Researcher: A loop tyrosine sits beside a patch of hydrophobic strand residues on our target, a periplasmic fimbrial chaperone from Salmonella enterica. A 65-residue helical minibinder is modelled against this site.

The target sequence is: MDKTHPWQTKLTLTYQSDGVIFDNPTPFYLVISNAGSKENETASGFKNLLIAPREKVTSPIKGASLGSSPVVGYVDDYGGHRLLVFTCSGNTCKVNEEKTRDAEKKANK

The starting binder is: MSEIEELAERMRRIVDEEGSEDPELRLFLRFVAEAVEKGGPGAERFVRRQLRWLERWRRRRRRRR

Predicted structure:
């Protein structure tokens, strides 16, 4: 496994009937700068999020707008924009580390 | 006035002094204000981290030709 493993990979998503829950299980504030169904797409209605430690924020975007492999942008500890690629099972999505690594590799070209 | 409120005001002054309209700086200032308003564990740490980043950014900006 790649050792460049940012703590933001612990973020999970849960699709609800009228929103998407962004769950920050870490002891740090997490800044979400984008969410979409693929790289370089922003789901309609998305607004940047600040998620306090160990809290959840419900964004009023539709799970259908994110699909089964959402891509989320976050701001890292150095002010850089980074990506997280998710894989969903049912209404719950978790970061797919390999796809995230691949997406960031392409974004850095 | 709390320490983190003072830090947030200091960050605002730094941005004003540099005259920057950088969208990322505006985002950081907005989220610093939200963290100050919410408070609680980790808010001061988050605000201090943002200030350190902003000071490095200003130092790099002032070294440009």
């Amino acid at each position: 496994m790649d050792k460049t493993h940012p703590w933001q990979t612990k973020l999970t998503l849960t699709y609800q009937s009228d929103g998407v829950i962004f769950d920050n299980p870490t002891p740090f504030y997490l800044v979400i700068s984008n969410a979409g169904s693929k790289e370089n797409e922003t789901a309609s209605g998305f607004k940047n999020l600040l998620i306090a430690p160990r809290e959840k924020v419900t964004s009023p975007i539709k799970g259908a707008s994110l699909g089964s492999s959402p891509v989320v942008g976050y701001v890292d500890d150095y002010g850089g924009h980074r990506l997280l690629v998710f894989t969903c099972s049912g209404n719950t999505c978790k970061v797919n580390e390999e796809k995230t690594r691949d997406a960031e590799k392409k974004a850095n070209k | 006035m709390s320490e983190i409120e003072e830090l947030a005001e200091r960050m605002r002054r730094i941005v004003d002094e540099e005259g920057s309209e950088d969208p990322e700086l505006r985002l950081f200032l907005r989220f610093v204000a939200e963290a100050v308003e919410k408070g609680g564990p980790g808010a001061e740490r988050f605000v201090r981290r943002q200030l350190r980043w902003l000071e490095r950014w200003r130092r790099r900006r002032r070294r440009r030709r």

Modeller: All structures and binding effects here are inferred by computation, not observed.

Researcher: What is the expected affinity change for the binder with Phe31Val+Gly42Ile+Trp53Leu?

Modeller: A decrease. On the binder's second helix, Phe31 originally covers target Val31, Asn48, Leu49 and Leu50, while Gly42 skims target Tyr29 and Trp53 rests on target Gly79. The variant cannot be placed reliably. Valine may be too small for that patch, but any of the substitutions could contribute.

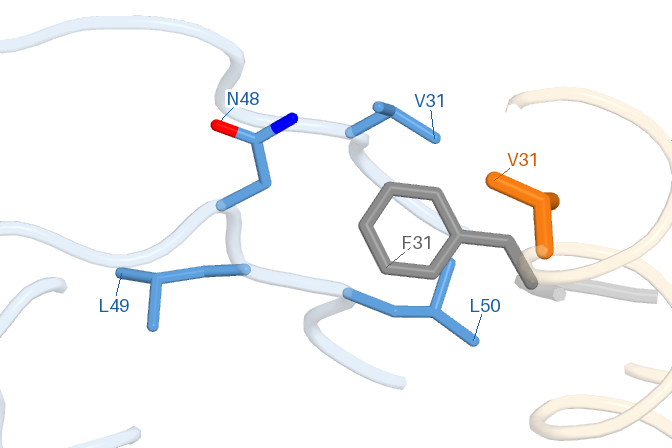
Phe31Val overlaid on the earlier pose, with the old side chain gray, the new one orange, and target Val31, Asn48, Leu49 and Leu50 blue. Each close-up shows one of several predicted models, with close polar atoms joined by dashes; some don't hold up in repeat predictions, and the text doesn't count them.

Researcher: Does Glu34Lys+Trp53His impair the starting design's binding?

Modeller: Yes, predicted binding is impaired. Binder Glu34 lies against target Leu50 beforehand, and Trp53 against target Gly79. With no dependable new pose, I cannot separate the charge reversal from the smaller ring.

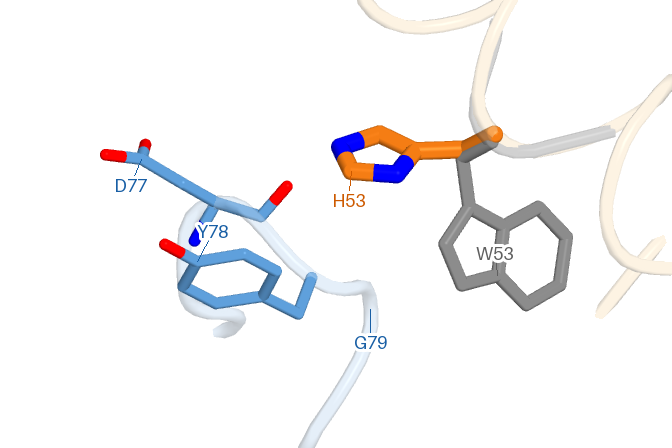
Trp53His overlaid on the earlier pose, near target Asp77, Tyr78 and Gly79.

Researcher: After Glu6Arg, does the binder bind more or less avidly?

Modeller: Apparently neither; predicted binding looks unchanged. This first-helix position makes no lasting target contact with either charge. The starting design stays.

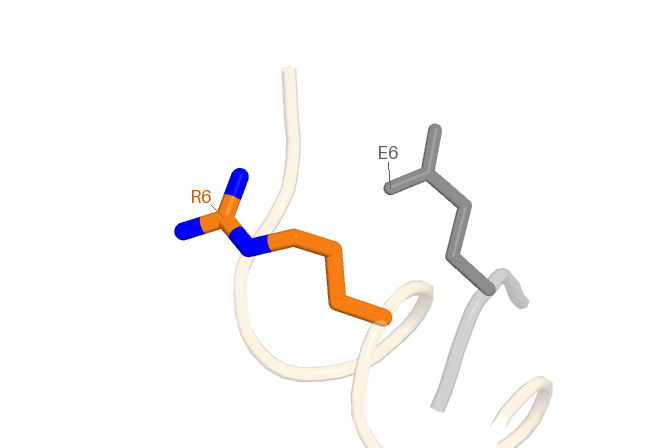
Glu6Arg, with no target residue close enough to show.

Researcher: Is binding preserved with Phe28Leu+Arg52Ala+Trp53Ala?

Modeller: Preserved and improved, the predictions say, making this the best design so far. Binder position 28 loses a faint contact with target Val75, position 52 stays unengaged, and Ala53 only grazes target Tyr78 and Gly79. Shedding bulk may help the helices settle, though the contacts don't explain the gain.

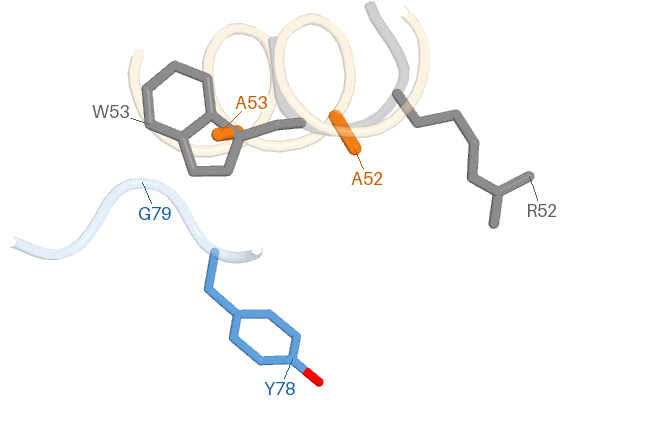
Arg52Ala+Trp53Ala, with target Tyr78 and Gly79.

Researcher: Building on that, what affinity change is expected from Leu27Glu+Lys38Ile+Phe46Leu?

Modeller: A large decrease, with no reliable pose. Binder Leu27 normally meets target Asn48, Lys38 forms a salt bridge with target Glu55, and third-helix Phe46 nestles against target Tyr29, Val31 and Leu50. Hydrophobic packing and charge pairing probably both suffer.

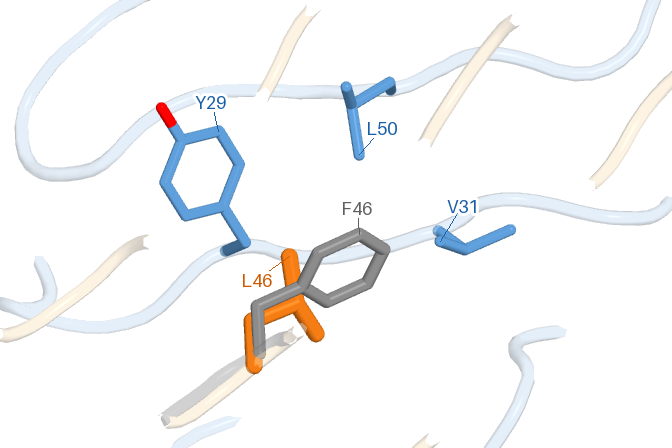
Phe46Leu overlaid on the earlier pose, against target Tyr29, Val31 and Leu50.

Researcher: Does Ala43Pro+Arg49His+Ala53Leu impair binding?

Modeller: Yes, severely in the predictions, and the binder's placement becomes uncertain. All three sit in its third helix. Histidine is unlikely to sustain Arg49's salt bridge to target Asp77, proline could distort the backbone near target Tyr29, and leucine adds bulk beside target Tyr78.

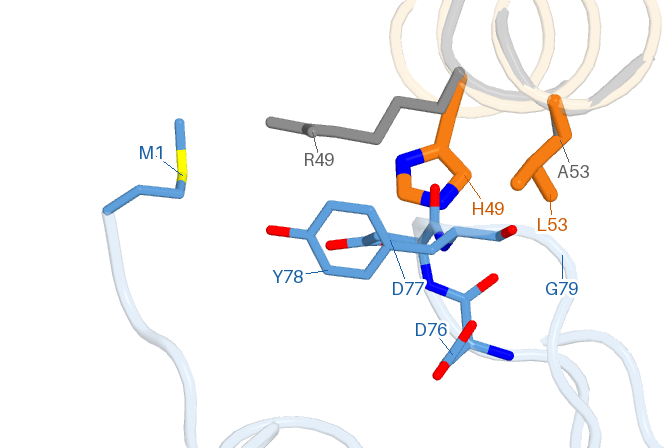
Arg49His+Ala53Leu overlaid on the earlier pose, near target Asp76, Asp77, Tyr78 and Gly79.

Researcher: After Phe31Ser+Ala53Gly+Arg56His, is binding more or less avid?

Modeller: Far less avid, as modelled, with no convincing pose. Small, polar serine cannot fill the space of binder Phe31, and glycine may loosen the helix. Histidine may also forfeit Arg56's hydrogen bond to the backbone of target Tyr78.

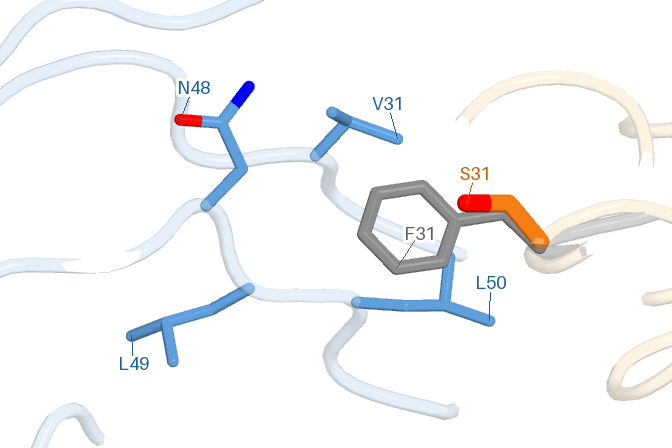
Phe31Ser overlaid on the earlier pose, facing target Val31, Asn48, Leu49 and Leu50.

Researcher: Is binding preserved with Lys38Arg+Ala43Lys+Arg49Gln?

Modeller: No, predicted binding is greatly reduced, and the new contacts are uncertain. Binder position 38 stays positive, but neutral glutamine cannot replace Arg49's salt bridge to target Asp77. Lysine also puts a long, charged chain where Ala43 just brushes target Tyr29.

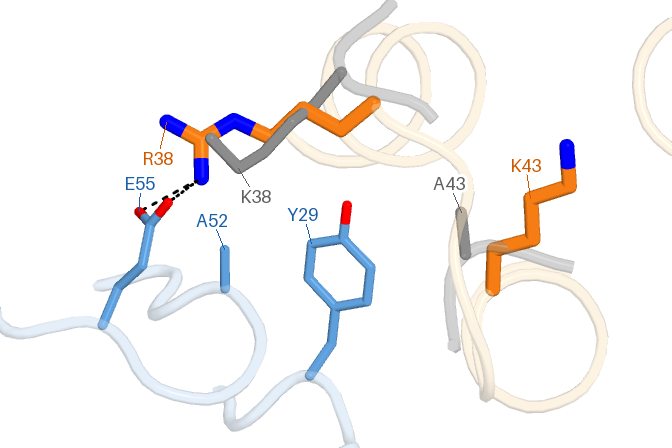
Lys38Arg+Ala43Lys, with target Tyr29, Ala52 and Glu55.

Researcher: What is the expected affinity change for Phe46Tyr+Arg56Lys?

Modeller: A large decrease, although both substitutions are conservative. No trustworthy pose emerges. Tyrosine's hydroxyl may be poorly accommodated among target Tyr29, Val31 and Leu50, or lysine may fail to reproduce arginine's hold on target Tyr78.

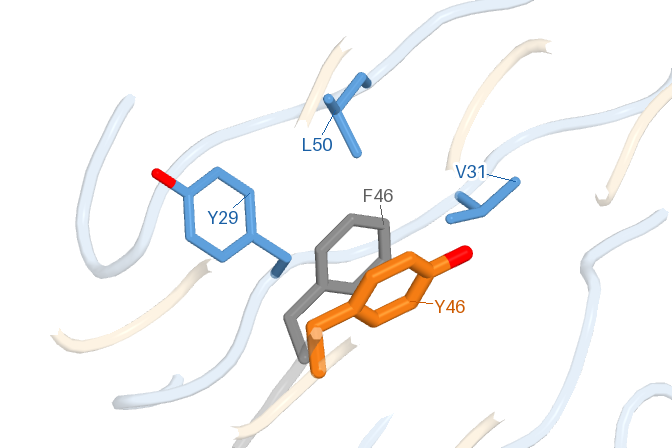
Phe46Tyr beside target Tyr29, Val31 and Leu50.

Researcher: Does Glu24Asp+Lys38Arg impair binding?

Modeller: Yes, computed binding falls sharply, leaving the pose unresolved. Beforehand, binder Glu24 only grazes target His81, while Lys38 meets target Ala52 and Glu55. Both charges are retained, so the contacts offer little explanation, though aspartate generally suits helices less well.

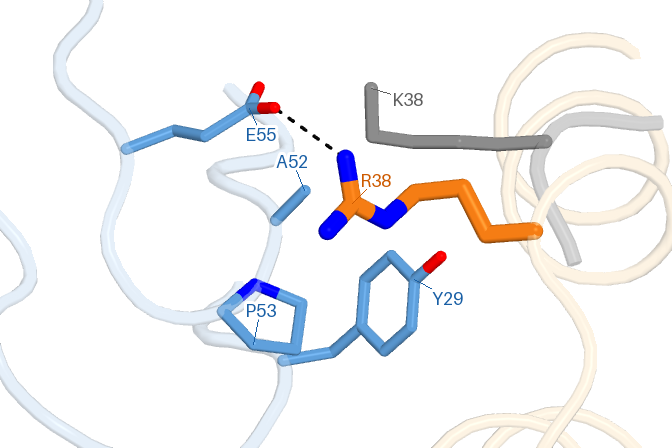
Lys38Arg near target Tyr29, Ala52, Pro53 and Glu55.

Researcher: After Glu24Leu, does the binder bind more or less avidly?

Modeller: Much more avidly, by prediction, and this becomes the best design so far. The slight contact with target His81 disappears, and leucine gains no stable partner. It may instead steady the binder's second helix or remove an unfavorable charge.

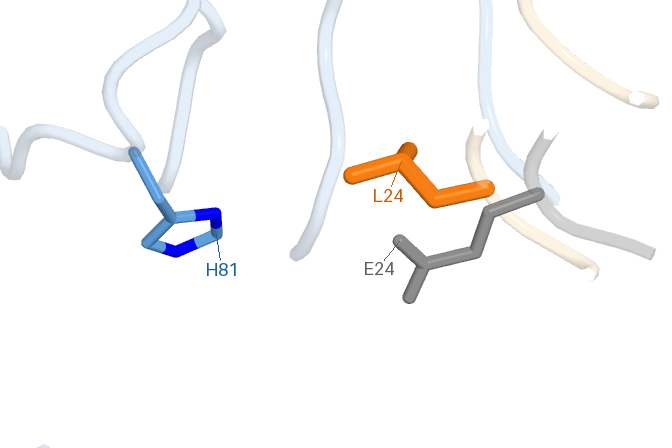
Glu24Leu, with target His81.

Researcher: Is binding preserved when Lys38Arg alone is added?

Modeller: Yes, essentially preserved in the model. Arginine keeps the contact with target Ala52 and the bridge to Glu55, and reaches Tyr29, while binder Leu28 meets target Val31. Either positive residue seems to serve, which casts suspicion on its earlier companion substitutions, although the background differs. Lys38 stays.

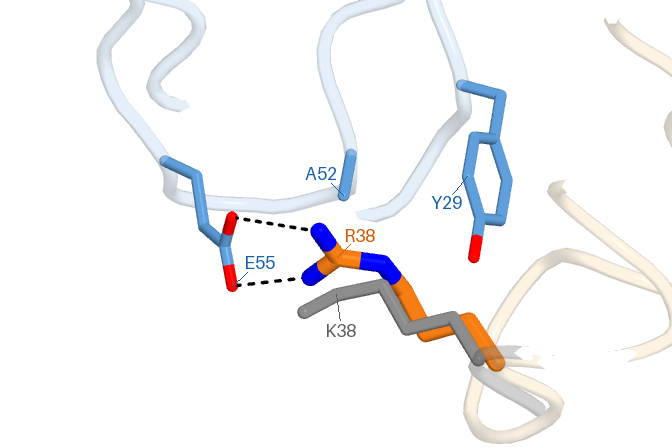
Lys38Arg beside target Tyr29, Ala52 and Glu55.

Researcher: What affinity change is expected for Glu34Ile+Gly39Glu?

Modeller: A decrease. Binder Ile34 sits more firmly on target Leu50 and Ala43 settles against target Tyr29, but position 39 loses its light touch on that tyrosine and Lys38 leaves target Ala52. The binder's loop may need glycine's flexibility more than it benefits from extra packing nearby.

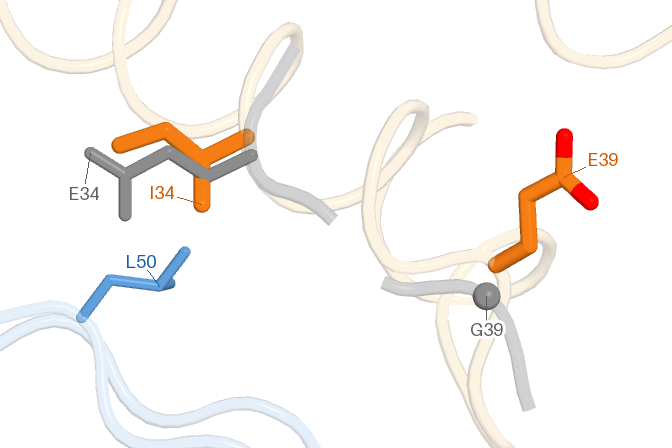
Glu34Ile+Gly39Glu, with target Leu50.

Researcher: Does Leu24Pro+Arg45Glu impair binding?

Modeller: Yes, predicted binding weakens. Binder Arg45 lies against target Phe28 and pairs with target Asp77; glutamate loses the bridge and most of that packing, and may repel the aspartate. Proline, still without a target partner, could disturb the second helix. Binder Arg56 regains its hydrogen bond to target Tyr78, apparently without compensating.

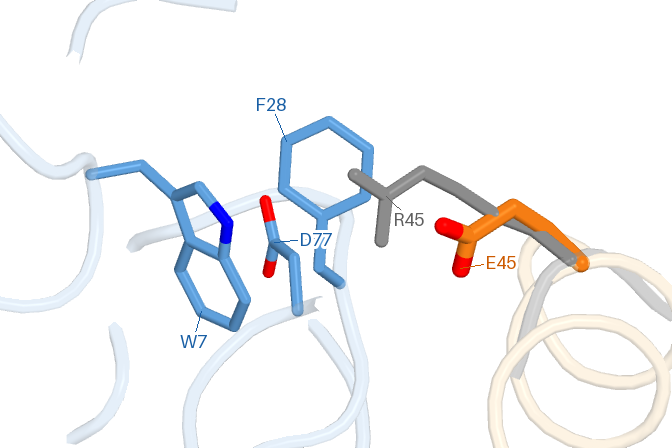
Arg45Glu near target Trp7, Phe28 and Asp77.

Researcher: After Leu27Gln+Phe31Leu+Glu34Leu, is binding more or less avid?

Modeller: Much less avid, according to the predictions, with no dependable placement. These second-helix positions face target Val31, Asn48, Leu49 and Leu50. Leucine is hydrophobic but may not replace the broad, flat ring of binder Phe31; its effect isn't isolated here.

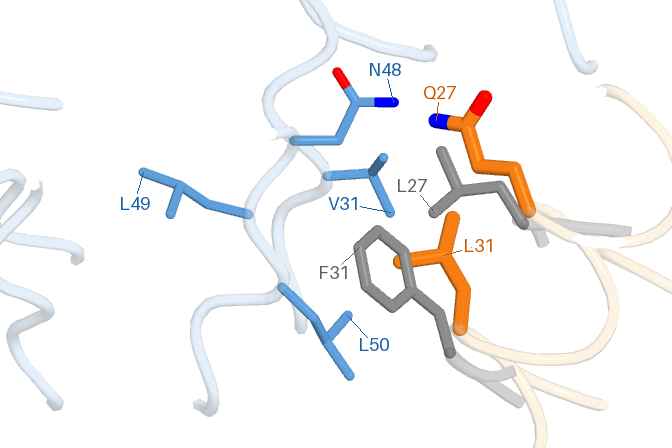
Leu27Gln+Phe31Leu overlaid on the earlier pose, facing target Val31, Asn48, Leu49 and Leu50.

Researcher: Is binding preserved with Glu21Thr+Leu25Lys?

Modeller: Preserved and improved, as computed, giving a new best design so far. Neither position, one in a loop and one in the second helix, steadily touches the target before or after. The benefit looks indirect: binder Leu28 now lies against target Val31 and Val75, and Gln50 hydrogen-bonds to the backbone of target Asp76.

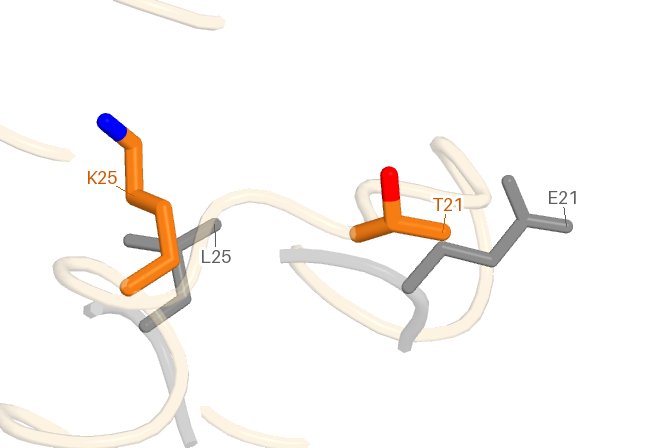
Glu21Thr+Leu25Lys, with no target residue close enough to show.

Researcher: From there, what is the expected affinity change for Gly39Leu+Arg45Glu?

Modeller: A large decrease, with no credible pose. The backbone of binder Gly39 hydrogen-bonds to target Tyr29, an arrangement leucine might strain. Glutamate again replaces a positive partner of target Asp77 with a like charge.

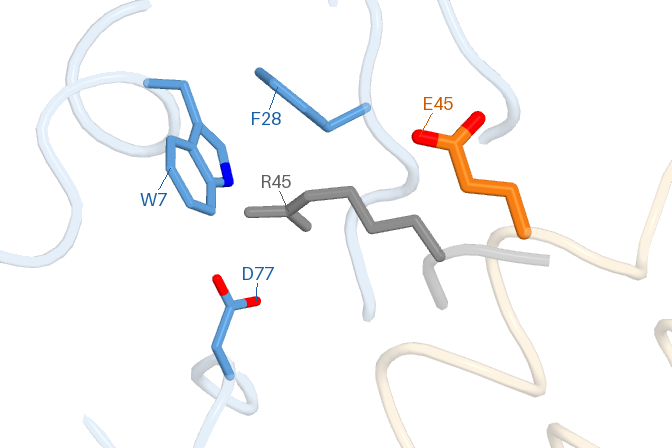
Arg45Glu, with target Trp7, Phe28 and Asp77.

Researcher: Does Phe31Tyr+Ala35Gly+Arg45Asp impair binding?

Modeller: Yes, modelled binding is badly impaired, and the complex is uncertain. The design adds a hydroxyl at the hydrophobic patch, removes the methyl that binder Ala35 sets against target Tyr29, and reverses the charge facing target Asp77. Each could contribute.

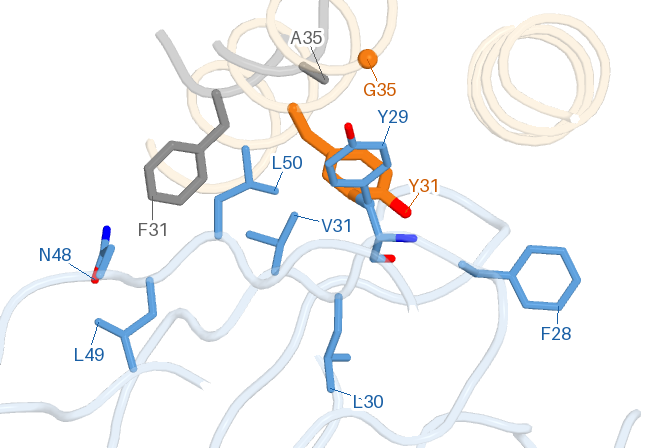
Phe31Tyr+Ala35Gly overlaid on the earlier pose, near target Tyr29, Val31, Asn48 and Leu50.

Researcher: After Gln50Lys, does the binder bind more or less avidly?

Modeller: Far less avidly, the predictions suggest. Lysine loses glutamine's hydrogen bond to the backbone of target Asp76 and merely skims Asp76 and Asp77, while binder Leu28 parts from target Val31. Hydrogen-bond geometry seems to matter more here than a positive charge near acidic residues.

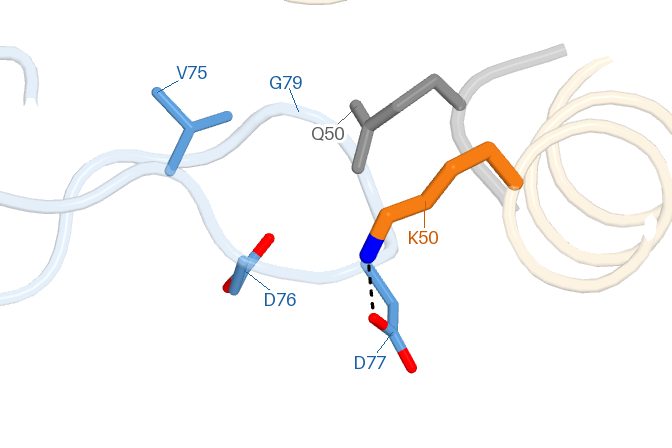
Gln50Lys near target Val75, Asp76, Asp77 and Gly79.

Researcher: Which design is best overall?

Modeller: The one carrying Glu21Thr+Glu24Leu+Leu25Lys+Phe28Leu+Arg52Ala+Trp53Ala. It is predicted to bind far better than the start, with a confidently modelled interface.

Its sequence is: MSEIEELAERMRRIVDEEGSTDPLKRLLLRFVAEAVEKGGPGAERFVRRQLAALERWRRRRRRRR

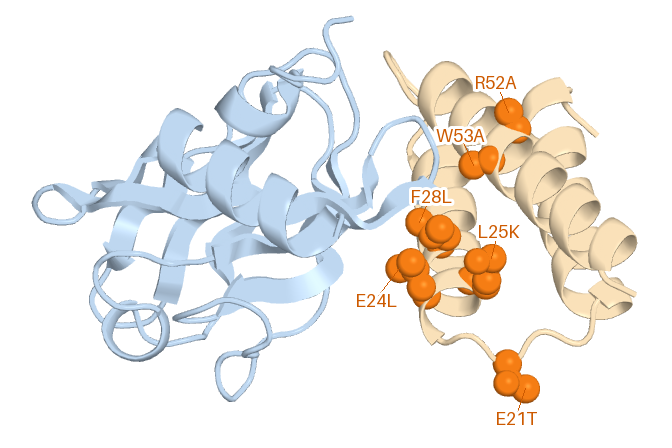
The final complex, with the target pale blue, the binder pale orange and side chains that differ from the start as orange spheres.

Researcher: What does this target want from a binder?

Modeller: The predictions favor a hydrophobic center with polar partners around it. Binder Phe31 and Phe46 cover target Val31 and Leu50, flanked by binder Leu27 and Leu28. Small Ala35 and Gly39 fit against target Tyr29. Lysine or arginine at binder position 38 pairs with target Glu55, Arg45 and Arg49 pair with target Asp77, and Gln50 reaches the backbone of target Asp76.

They also favor binder Leu24, outside the direct contacts, and designs with a small residue at binder position 53. They disfavor lysine at binder position 50. On the less certain evidence of combined substitutions, they argue against shrinking or hydroxylating the central phenylalanines, enlarging Gly39, putting proline in the helices, or removing the positive charges that face target Asp77.